# Nanobody mutations against a Bacillota DUF7674 protein

An aspartate on a helix stands out in this site on a DUF7674 domain-containing protein from Bacillota, with all three CDRs of the starting nanobody converging on it. The structures and binding effects described here are a model's predictions, plausible but never measured.

Target, possibly one domain of the full protein: MIRFNEFINSMEDFFPETRDTIDIALSESMGEMDTIVIEDIIMPKVISLLRKNEDKEKLTSLFGYFEDVVEQADDYLSDIFAITVLEILGNTEEDLNVAKIYMGRCTAKKQREADIDIGRIID

Starting nanobody: EVQLVESGGGLVQAGGSLRLSCAASGFTVSTYPMYWYRQAPGKEREWVAAIYPGGSTSYADSVKGRFTISRDNSKNTVYLQMNSLKPEDTAVYYCNVRLLPDGSGLTDYWGQGTQVTVSS

Folding the sequences together gives this model.
Amino acid sequence: MIRFNEFINSMEDFFPETRDTIDIALSESMGEMDTIVIEDIIMPKVISLLRKNEDKEKLTSLFGYFEDVVEQADDYLSDIFAITVLEILGNTEEDLNVAKIYMGRCTAKKQREADIDIGRIID
Amino acid sequence: EVQLVESGGGLVQAGGSLRLSCAASGFTVSTYPMYWYRQAPGKEREWVAAIYPGGSTSYADSVKGRFTISRDNSKNTVYLQMNSLKPEDTAVYYCNVRLLPDGSGLTDYWGQGTQVTVSS
């Protein structure tokens, strides 16, 4: 399972300039800053990468990691990821269309695997 | 072009250790997340470990504390050090990377796998 703290550390590795600001915000809170650091500090960096659409290796790596999160996150991180990262990626059609270039089928594969595991779909 | 070649599997007694290698070509292992998966007979392939470009790692709960993923960038190779092996670790182990080939979307690339058999 990928957990919230692991997710934050990975995003700080992708965007090292955010590390000190995020770490301070989280150390001063009891969880109320969890969504805010993603929405206000991390996601502006992600959207900036998408709008430039120049660093294809970093975008490939980042969306490769997002597929890990979709597949391997615990319930807490899964819920947070959906209401922050996925919500913001969908805010504008233009940003989402660029993001879709880099999105793999890991989310669709995971959704299909989950449906098979609970007996909703027969292969 | 893109190739992943696993090696280092074998037969080992419970409590023993093995080190798997994944030699990569056609891309640079430090640029993309690299993964180990495993598949036991009759079961679905399951994620085991990941190493990310910044050097951070993640593990399945079943192997955390026993397995260590690492890489050697000069050899373009990823490793899985497996300690305290248990019979339930018996599986074919696969190396994996996700790349974005031109016009094809984010695509999984797999090695051929290496068999690990842990006897009691």
């Amino acid at each position: 399972m990928i957990r919230f703290n692991e997710f934050i550390n990975s995003m700080e590795d992708f965007f090292p300039e955010t590390r000190d600001t995020i770490d301070i915000a989280l150390s001063e809170s009891m969880g109320e800053m969890d969504t805010i650091v993603i929405e206000d500090i991390i996601m502006p960096k992600v959207i900036s990468l998408l709008r430039k659409n120049e660093d294809k290796e970093k975008l490939t790596s980042l969306f490769g990691y997002f597929e890990d999160v979709v597949e391997q996150a615990d319930d807490y991180l899964s819920d947070i990821f959906a209401i922050t990262v996925l919500e913001i990626l969908g805010n504008t059609e233009e940003d989402l269309n660029v993001a879709k270039i880099y999105m793999g089928r890991c989310t669709a594969k995971k959704q299909r695997e989950a449906d098979i595991d609970i007996g909703r779909i027969i292969d | 072009e893109v190739q992943l070649v696993e090696s280092g599997g074998g037969l080992v007694q419970a409590g023993g250790s093995l080190r798997l290698s994944c030699a990569a070509s056609g891309f640079t292992v430090s640029t993309y997340p690299m993964y180990w998966y495993r598949q036991a007979p009759g079961k679905e392939r399951e994620w085991v470990a990941a190493i990310y470009p910044g050097g951070s790692t993640s593990y399945a709960d079943s192997v955390k504390g026993r397995f260590t993923i690492s890489r050697d960038n000069s050899k373009n190779t990823v490793y899985l050090q497996m300690n305290s092996l248990k019979p339930e670790d018996t599986a074919v182990y696969y190396c994996n990377v996700r790349l974005l080939p031109d016009g094809s979307g984010l695509t999984d690339y797999w090695g051929q796998g290496t068999q690990v058999t842990v006897s009691s």

Numbering is sequential along each chain, with no antibody scheme. The aspartate is target Asp68, which accepts hydrogen bonds from binder Tyr35 and Tyr52 and forms a salt bridge with binder Arg98. Nearby, CDR1 lies along target Glu57, Thr60 and Ser61. The CDR3 leucines cover the target's stretch from Ile101 to Gly104, while the framework reaches its N-terminal region. Each variant changes one nanobody residue in the best design so far and is compared with that design.

## Arginine 98 to lysine

Changing arginine 98 to lysine in CDR3 is computed to be favorable, and the mutation is kept. Arginine formed salt bridges with target Asp68 and Glu71, hydrogen-bonded to the Gly64 backbone and lay against Glu67. Lysine holds only the Glu67 contact steadily, while binder Tyr32 gains target Ser61 and binder Pro33 gains Tyr65. The slimmer cation may still suit this acidic patch while letting CDR1 settle closer.

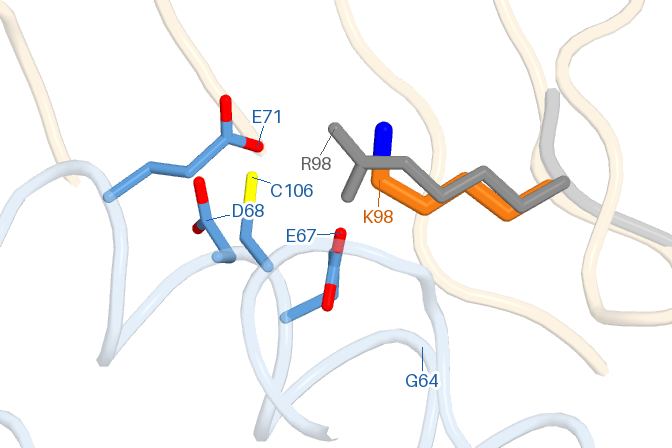
Arginine 98 to lysine, with the old side chain in gray, the new in orange, and target Gly64, Glu67, Asp68, Glu71 and Cys106 in blue. Here and below, any dashes link polar atoms that lie close in one sampled model; the text goes by what most predictions agree on, which may be fewer bonds.

## Tyrosine 59 to arginine

Mutating tyrosine 59 to arginine in CDR2 leaves predicted affinity about level, so tyrosine stays. The ring only grazed target Met1, whereas arginine forms a salt bridge with Glu6. Binder Lys64 loses its own bridge to Glu6, along with its closeness to the like-charged target Arg3. One ion pair seems simply to replace another.

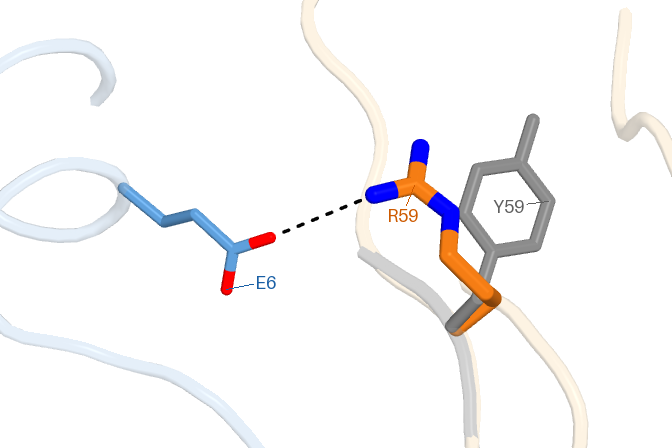
Tyrosine 59 to arginine, with target Glu6.

## Proline 33 to asparagine

Predicted affinity rises on changing proline 33 to asparagine in CDR1, and this variant becomes the best design so far. Proline rested against target Ser61 and Tyr65. Asparagine gives up Tyr65 but stays against Ser61 and hydrogen-bonds to its backbone, a polar link that proline's ring cannot make and a likely source of the gain. Binder Pro53 also takes over a Ser61 contact from Tyr32.

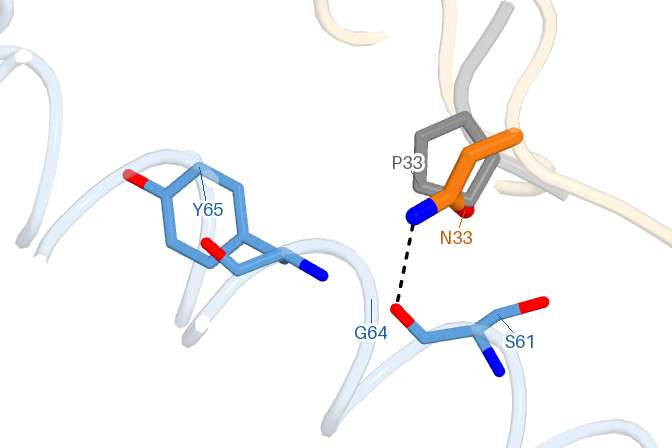
Proline 33 to asparagine, with target Ser61, Gly64 and Tyr65.

## Asparagine 33 to aspartate

Taking asparagine 33 to aspartate is predicted to be very harmful, and asparagine is retained. The model can no longer place the nanobody reliably, so the new contacts are unknown. Aspartate has a similar shape but cannot donate a hydrogen bond to the backbone of target Ser61, and its charge is probably unwelcome on this acidic helix.

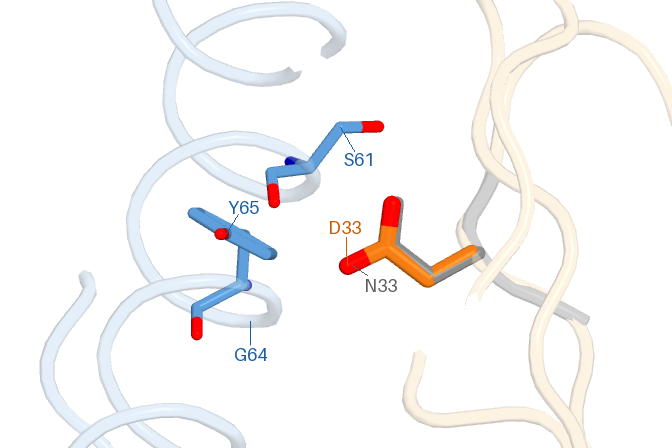
Asparagine 33 to aspartate, laid onto the earlier design's pose, with target Ser61, Gly64 and Tyr65.

## Alanine 50 to phenylalanine

The CDR2 mutation of alanine 50 to phenylalanine is computed to be strongly unfavorable and is dropped. Alanine made only glancing contact with target Asp68. The ring presses against that residue, and the nanobody shifts position. There appears to be little room for a bulky nonpolar group beside a carboxylate that already has polar partners.

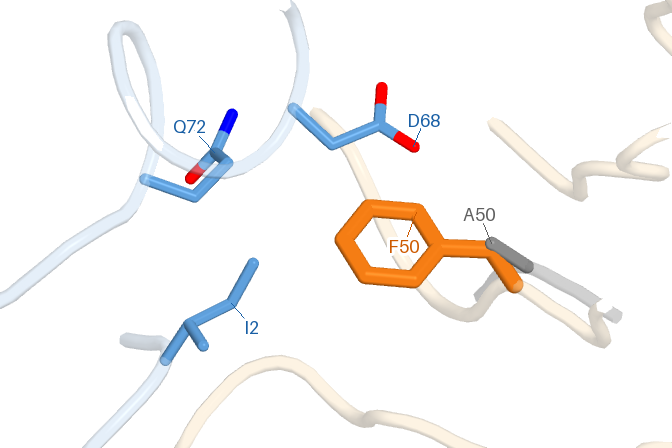
Alanine 50 to phenylalanine, with target Ile2, Asp68 and Gln72.

## Asparagine 33 to serine

With the change of asparagine 33 to serine, predicted affinity falls sharply, so asparagine again stays. Serine hardly reaches target Ser61, and the backbone hydrogen bond disappears. Binder Pro53 gains contact with target Phe14, but binder Asp61 loses a hydrogen bond to the Met1 backbone. Serine is probably too small for a space that both proline and asparagine fill.

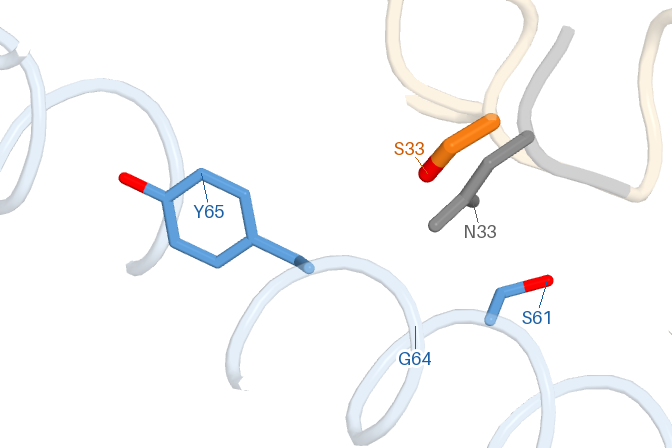
Asparagine 33 to serine, with target Ser61, Gly64 and Tyr65.

## Glycine 105 to serine

Changing glycine 105 to serine in CDR3 is predicted to be harmful and is not adopted. Glycine brushed target Ile101, while serine finds no lasting partner. Binder Leu100 loses Ile101 and binder Leu106 loses Gly104, which new contacts from Tyr32 to target Glu57 and Pro53 to Phe14 apparently do not offset. Glycine's backbone freedom may help the loop seat both leucines.

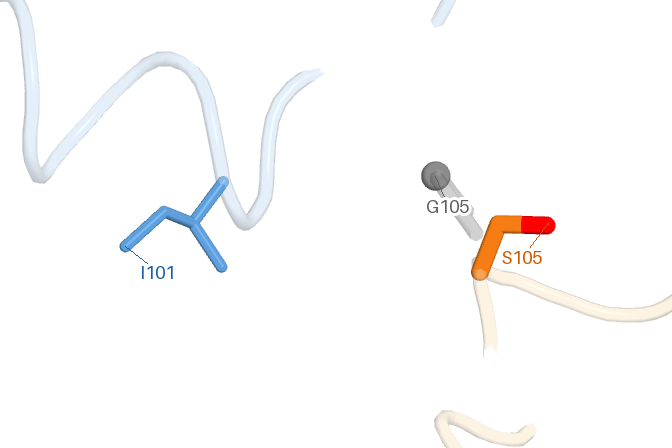
Glycine 105 to serine, with target Ile101.

## Glycine 54 to tyrosine

Predicted affinity falls steeply for glycine 54 to tyrosine in CDR2, and glycine remains. It sat at the edge of contact with target Asp13, and the variant yields no dependable binding arrangement to inspect. A large ring could crowd the target's first helix or distort the CDR2 turn.

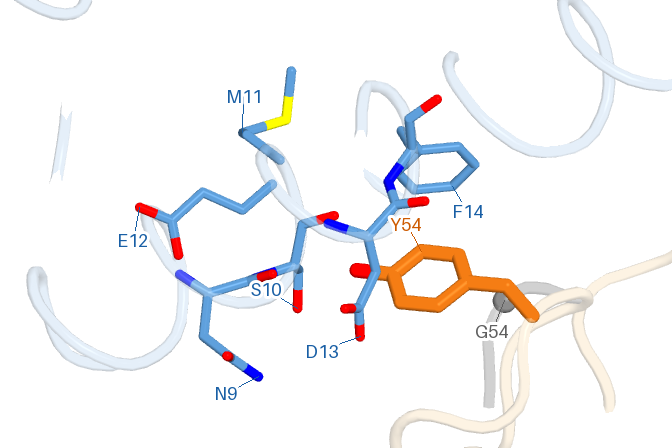
Glycine 54 to tyrosine, laid onto the earlier design's pose, with target Asn9 through Phe14.

## Serine 56 to tyrosine

Serine 56 to tyrosine, also in CDR2, is predicted to be harmless but no real help, so it is not carried forward. Serine lay against target Asp13. Tyrosine instead meets Glu6 and Ser10 and hydrogen-bonds to the Glu6 backbone. Binder Asn33 adds a hydrogen bond to target Ser61 as the Thr31 backbone loses one, and binder Lys98 gains Gly64. A ring fits here, but the exchanges seem to cancel.

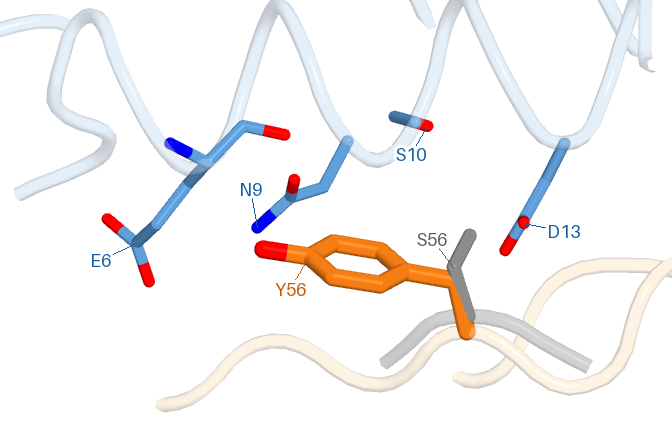
Serine 56 to tyrosine, with target Glu6, Asn9, Ser10 and Asp13.

## Lysine 98 to glutamine

Mutating lysine 98 to glutamine is computed to be highly unfavorable, and lysine is retained. Lysine lay alongside target Glu67, but with glutamine the model settles on no trustworthy complex. Since both arginine and lysine support an interface, the neutral amide probably lacks the positive charge needed near target Glu67 and Asp68.

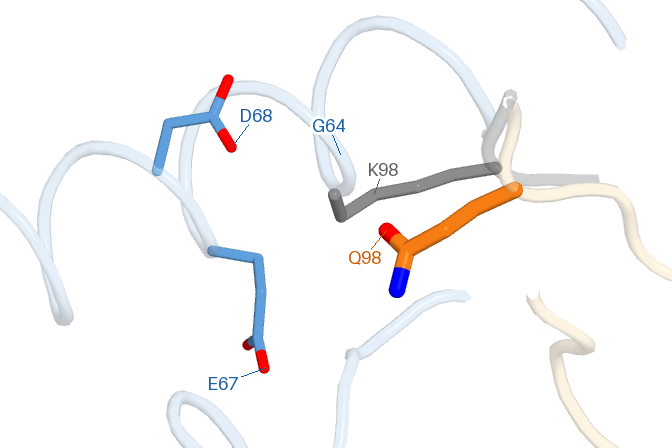
Lysine 98 to glutamine, laid onto the earlier design's pose, with target Gly64, Glu67 and Asp68.

## Serine 56 to phenylalanine

The mutation of serine 56 to phenylalanine is predicted to be helpful and joins the best design so far. Where serine met only target Asp13, the ring nestles among Ser10, Asp13, Phe14 and Tyr65. Binder Ser58 gains a hydrogen bond to target Glu6, while binder Lys64 loses its salt bridge there. Binder Thr31, Asn33 and Lys98 change as they did with tyrosine, so the advantage probably comes from the ring's placement. Without a hydroxyl to satisfy, it may be freer to join the target's aromatic residues.

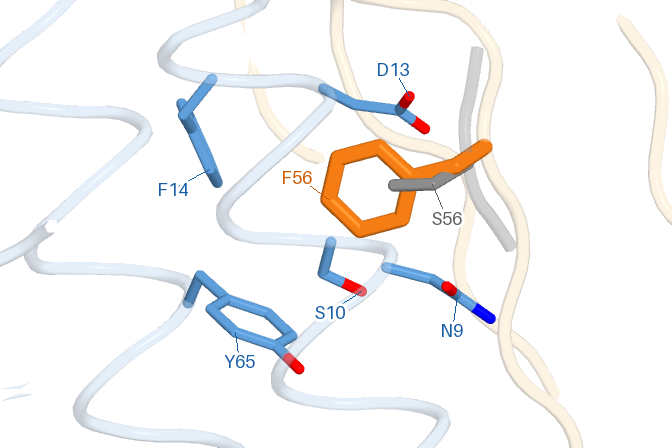
Serine 56 to phenylalanine, with target Asn9, Ser10, Asp13, Phe14 and Tyr65.

## Leucine 100 to proline

Predicted affinity hardly moves with leucine 100 to proline in CDR3, and leucine stays. It touched target Thr60, Ile101 and Tyr102, whereas proline keeps only Thr60. The contacts do not explain why this loss costs so little, although a stiffer loop might compensate.

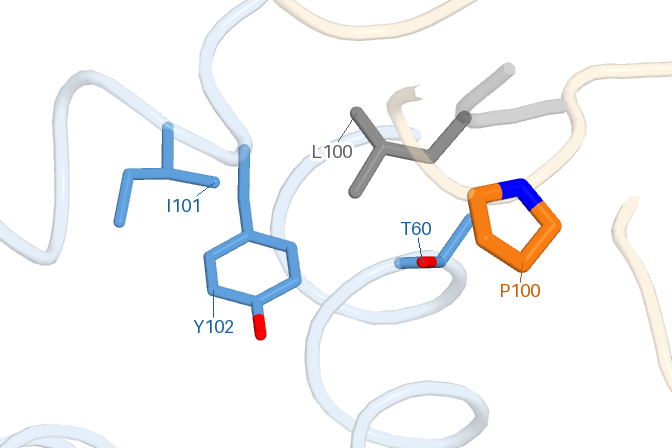
Leucine 100 to proline, with target Thr60, Ile101 and Tyr102.

## Serine 58 to glutamate

Changing serine 58 to glutamate in CDR2 is predicted to be severely harmful and is discarded. Serine hydrogen-bonded to target Glu6, and the variant cannot be positioned with any certainty. Replacing that small hydroxyl with a longer acidic side chain probably turns attraction into repulsion.

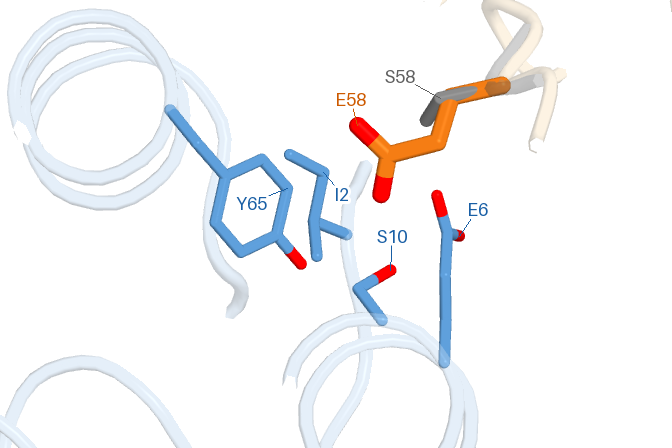
Serine 58 to glutamate, laid onto the earlier design's pose, with target Ile2, Glu6, Ser10 and Tyr65.

## Leucine 106 to aspartate

For leucine 106 to aspartate in CDR3, predicted affinity falls a long way, so leucine is kept. It covered target Met103 and Gly104. Aspartate makes no stable contact, and the nanobody adopts a different binding arrangement. A short, charged side chain is presumably a poor replacement for a hydrophobic anchor on this loop.

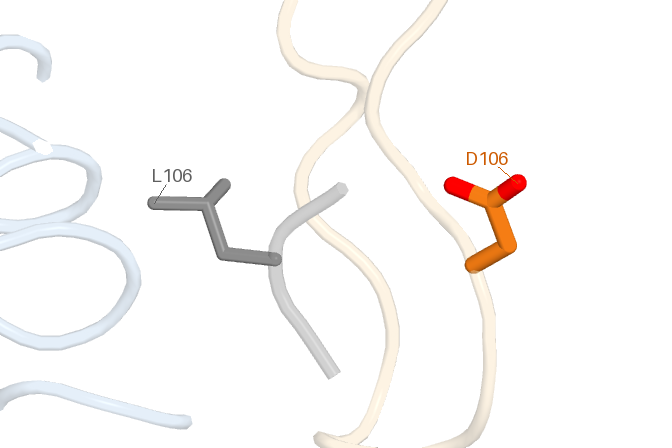
Leucine 106 to aspartate, with the old binder laid onto the new pose and no target residue near enough to draw.

## Threonine 31 to histidine

Threonine 31 to histidine in CDR1 is computed to be roughly neutral and is not taken up. Histidine keeps threonine's contact with target Glu57 and adds a hydrogen bond to it, and binder Tyr32 also meets Glu57. At this edge of the interface, the new bond may be worth little more than the bonds to water it replaces.

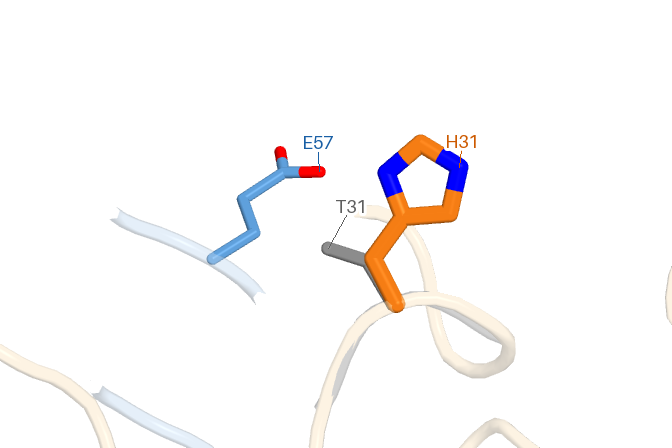
Threonine 31 to histidine, with target Glu57.

## Proline 53 to glycine

Changing proline 53 to glycine in CDR2 is computed to be unfavorable, leaving proline in place. Its ring leaned on target Ser61, to which glycine instead makes a backbone hydrogen bond. Binder Tyr52 gains close contact with target Asp68, but binder Lys98 loses Gly64. The lost ring contact and a looser turn probably outweigh the new bond.

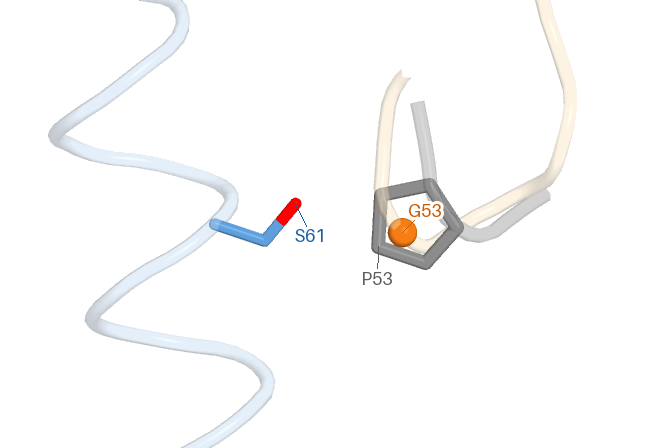
Proline 53 to glycine, with target Ser61.

## The resulting design

The best design overall combines arginine 98 to lysine, proline 33 to asparagine and serine 56 to phenylalanine. Its predicted affinity is far above the starting nanobody's, and its interface is modelled with confidence.

Final nanobody: EVQLVESGGGLVQAGGSLRLSCAASGFTVSTYNMYWYRQAPGKEREWVAAIYPGGFTSYADSVKGRFTISRDNSKNTVYLQMNSLKPEDTAVYYCNVKLLPDGSGLTDYWGQGTQVTVSS

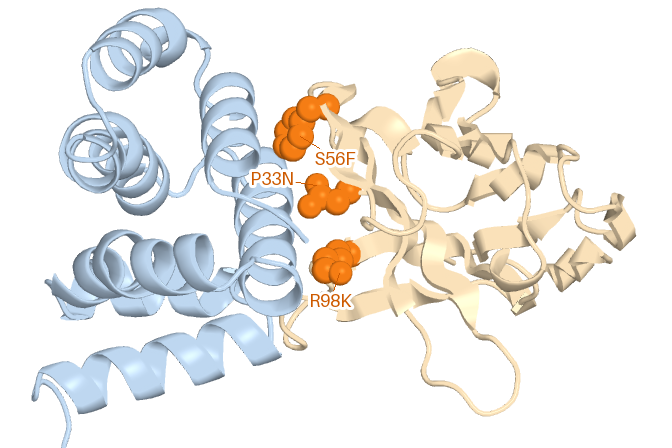
The whole final complex, with the target in pale blue, the binder in pale orange and the side chains that differ from the start as orange spheres.

## What this target wants from a binder

The predictions favor a positive charge at binder position 98, with lysine ahead of arginine. In the final model it lies against target Gly64 and Glu67 and forms a salt bridge with Asp68. Binder Tyr35 and Tyr52 also hydrogen-bond to Asp68, though neither was varied. At position 33, the preference is for asparagine's neutral amide, bonded to target Ser61. At position 56, it is for phenylalanine beside target Phe14 and Tyr65.

Around these anchors, the predictions favor a small hydroxyl at binder position 58 facing target Glu6, a hydrophobic leucine at 106 over target Met103, and the loop-shaping Pro53, Gly54 and Gly105. Positions 31, 59 and 100 each tolerate the substitution tried, without gain. The computed results argue against acidic side chains at 33, 58 and 106, large rings at 50 and 54, shrinking 33 to serine, and removing the charge at 98.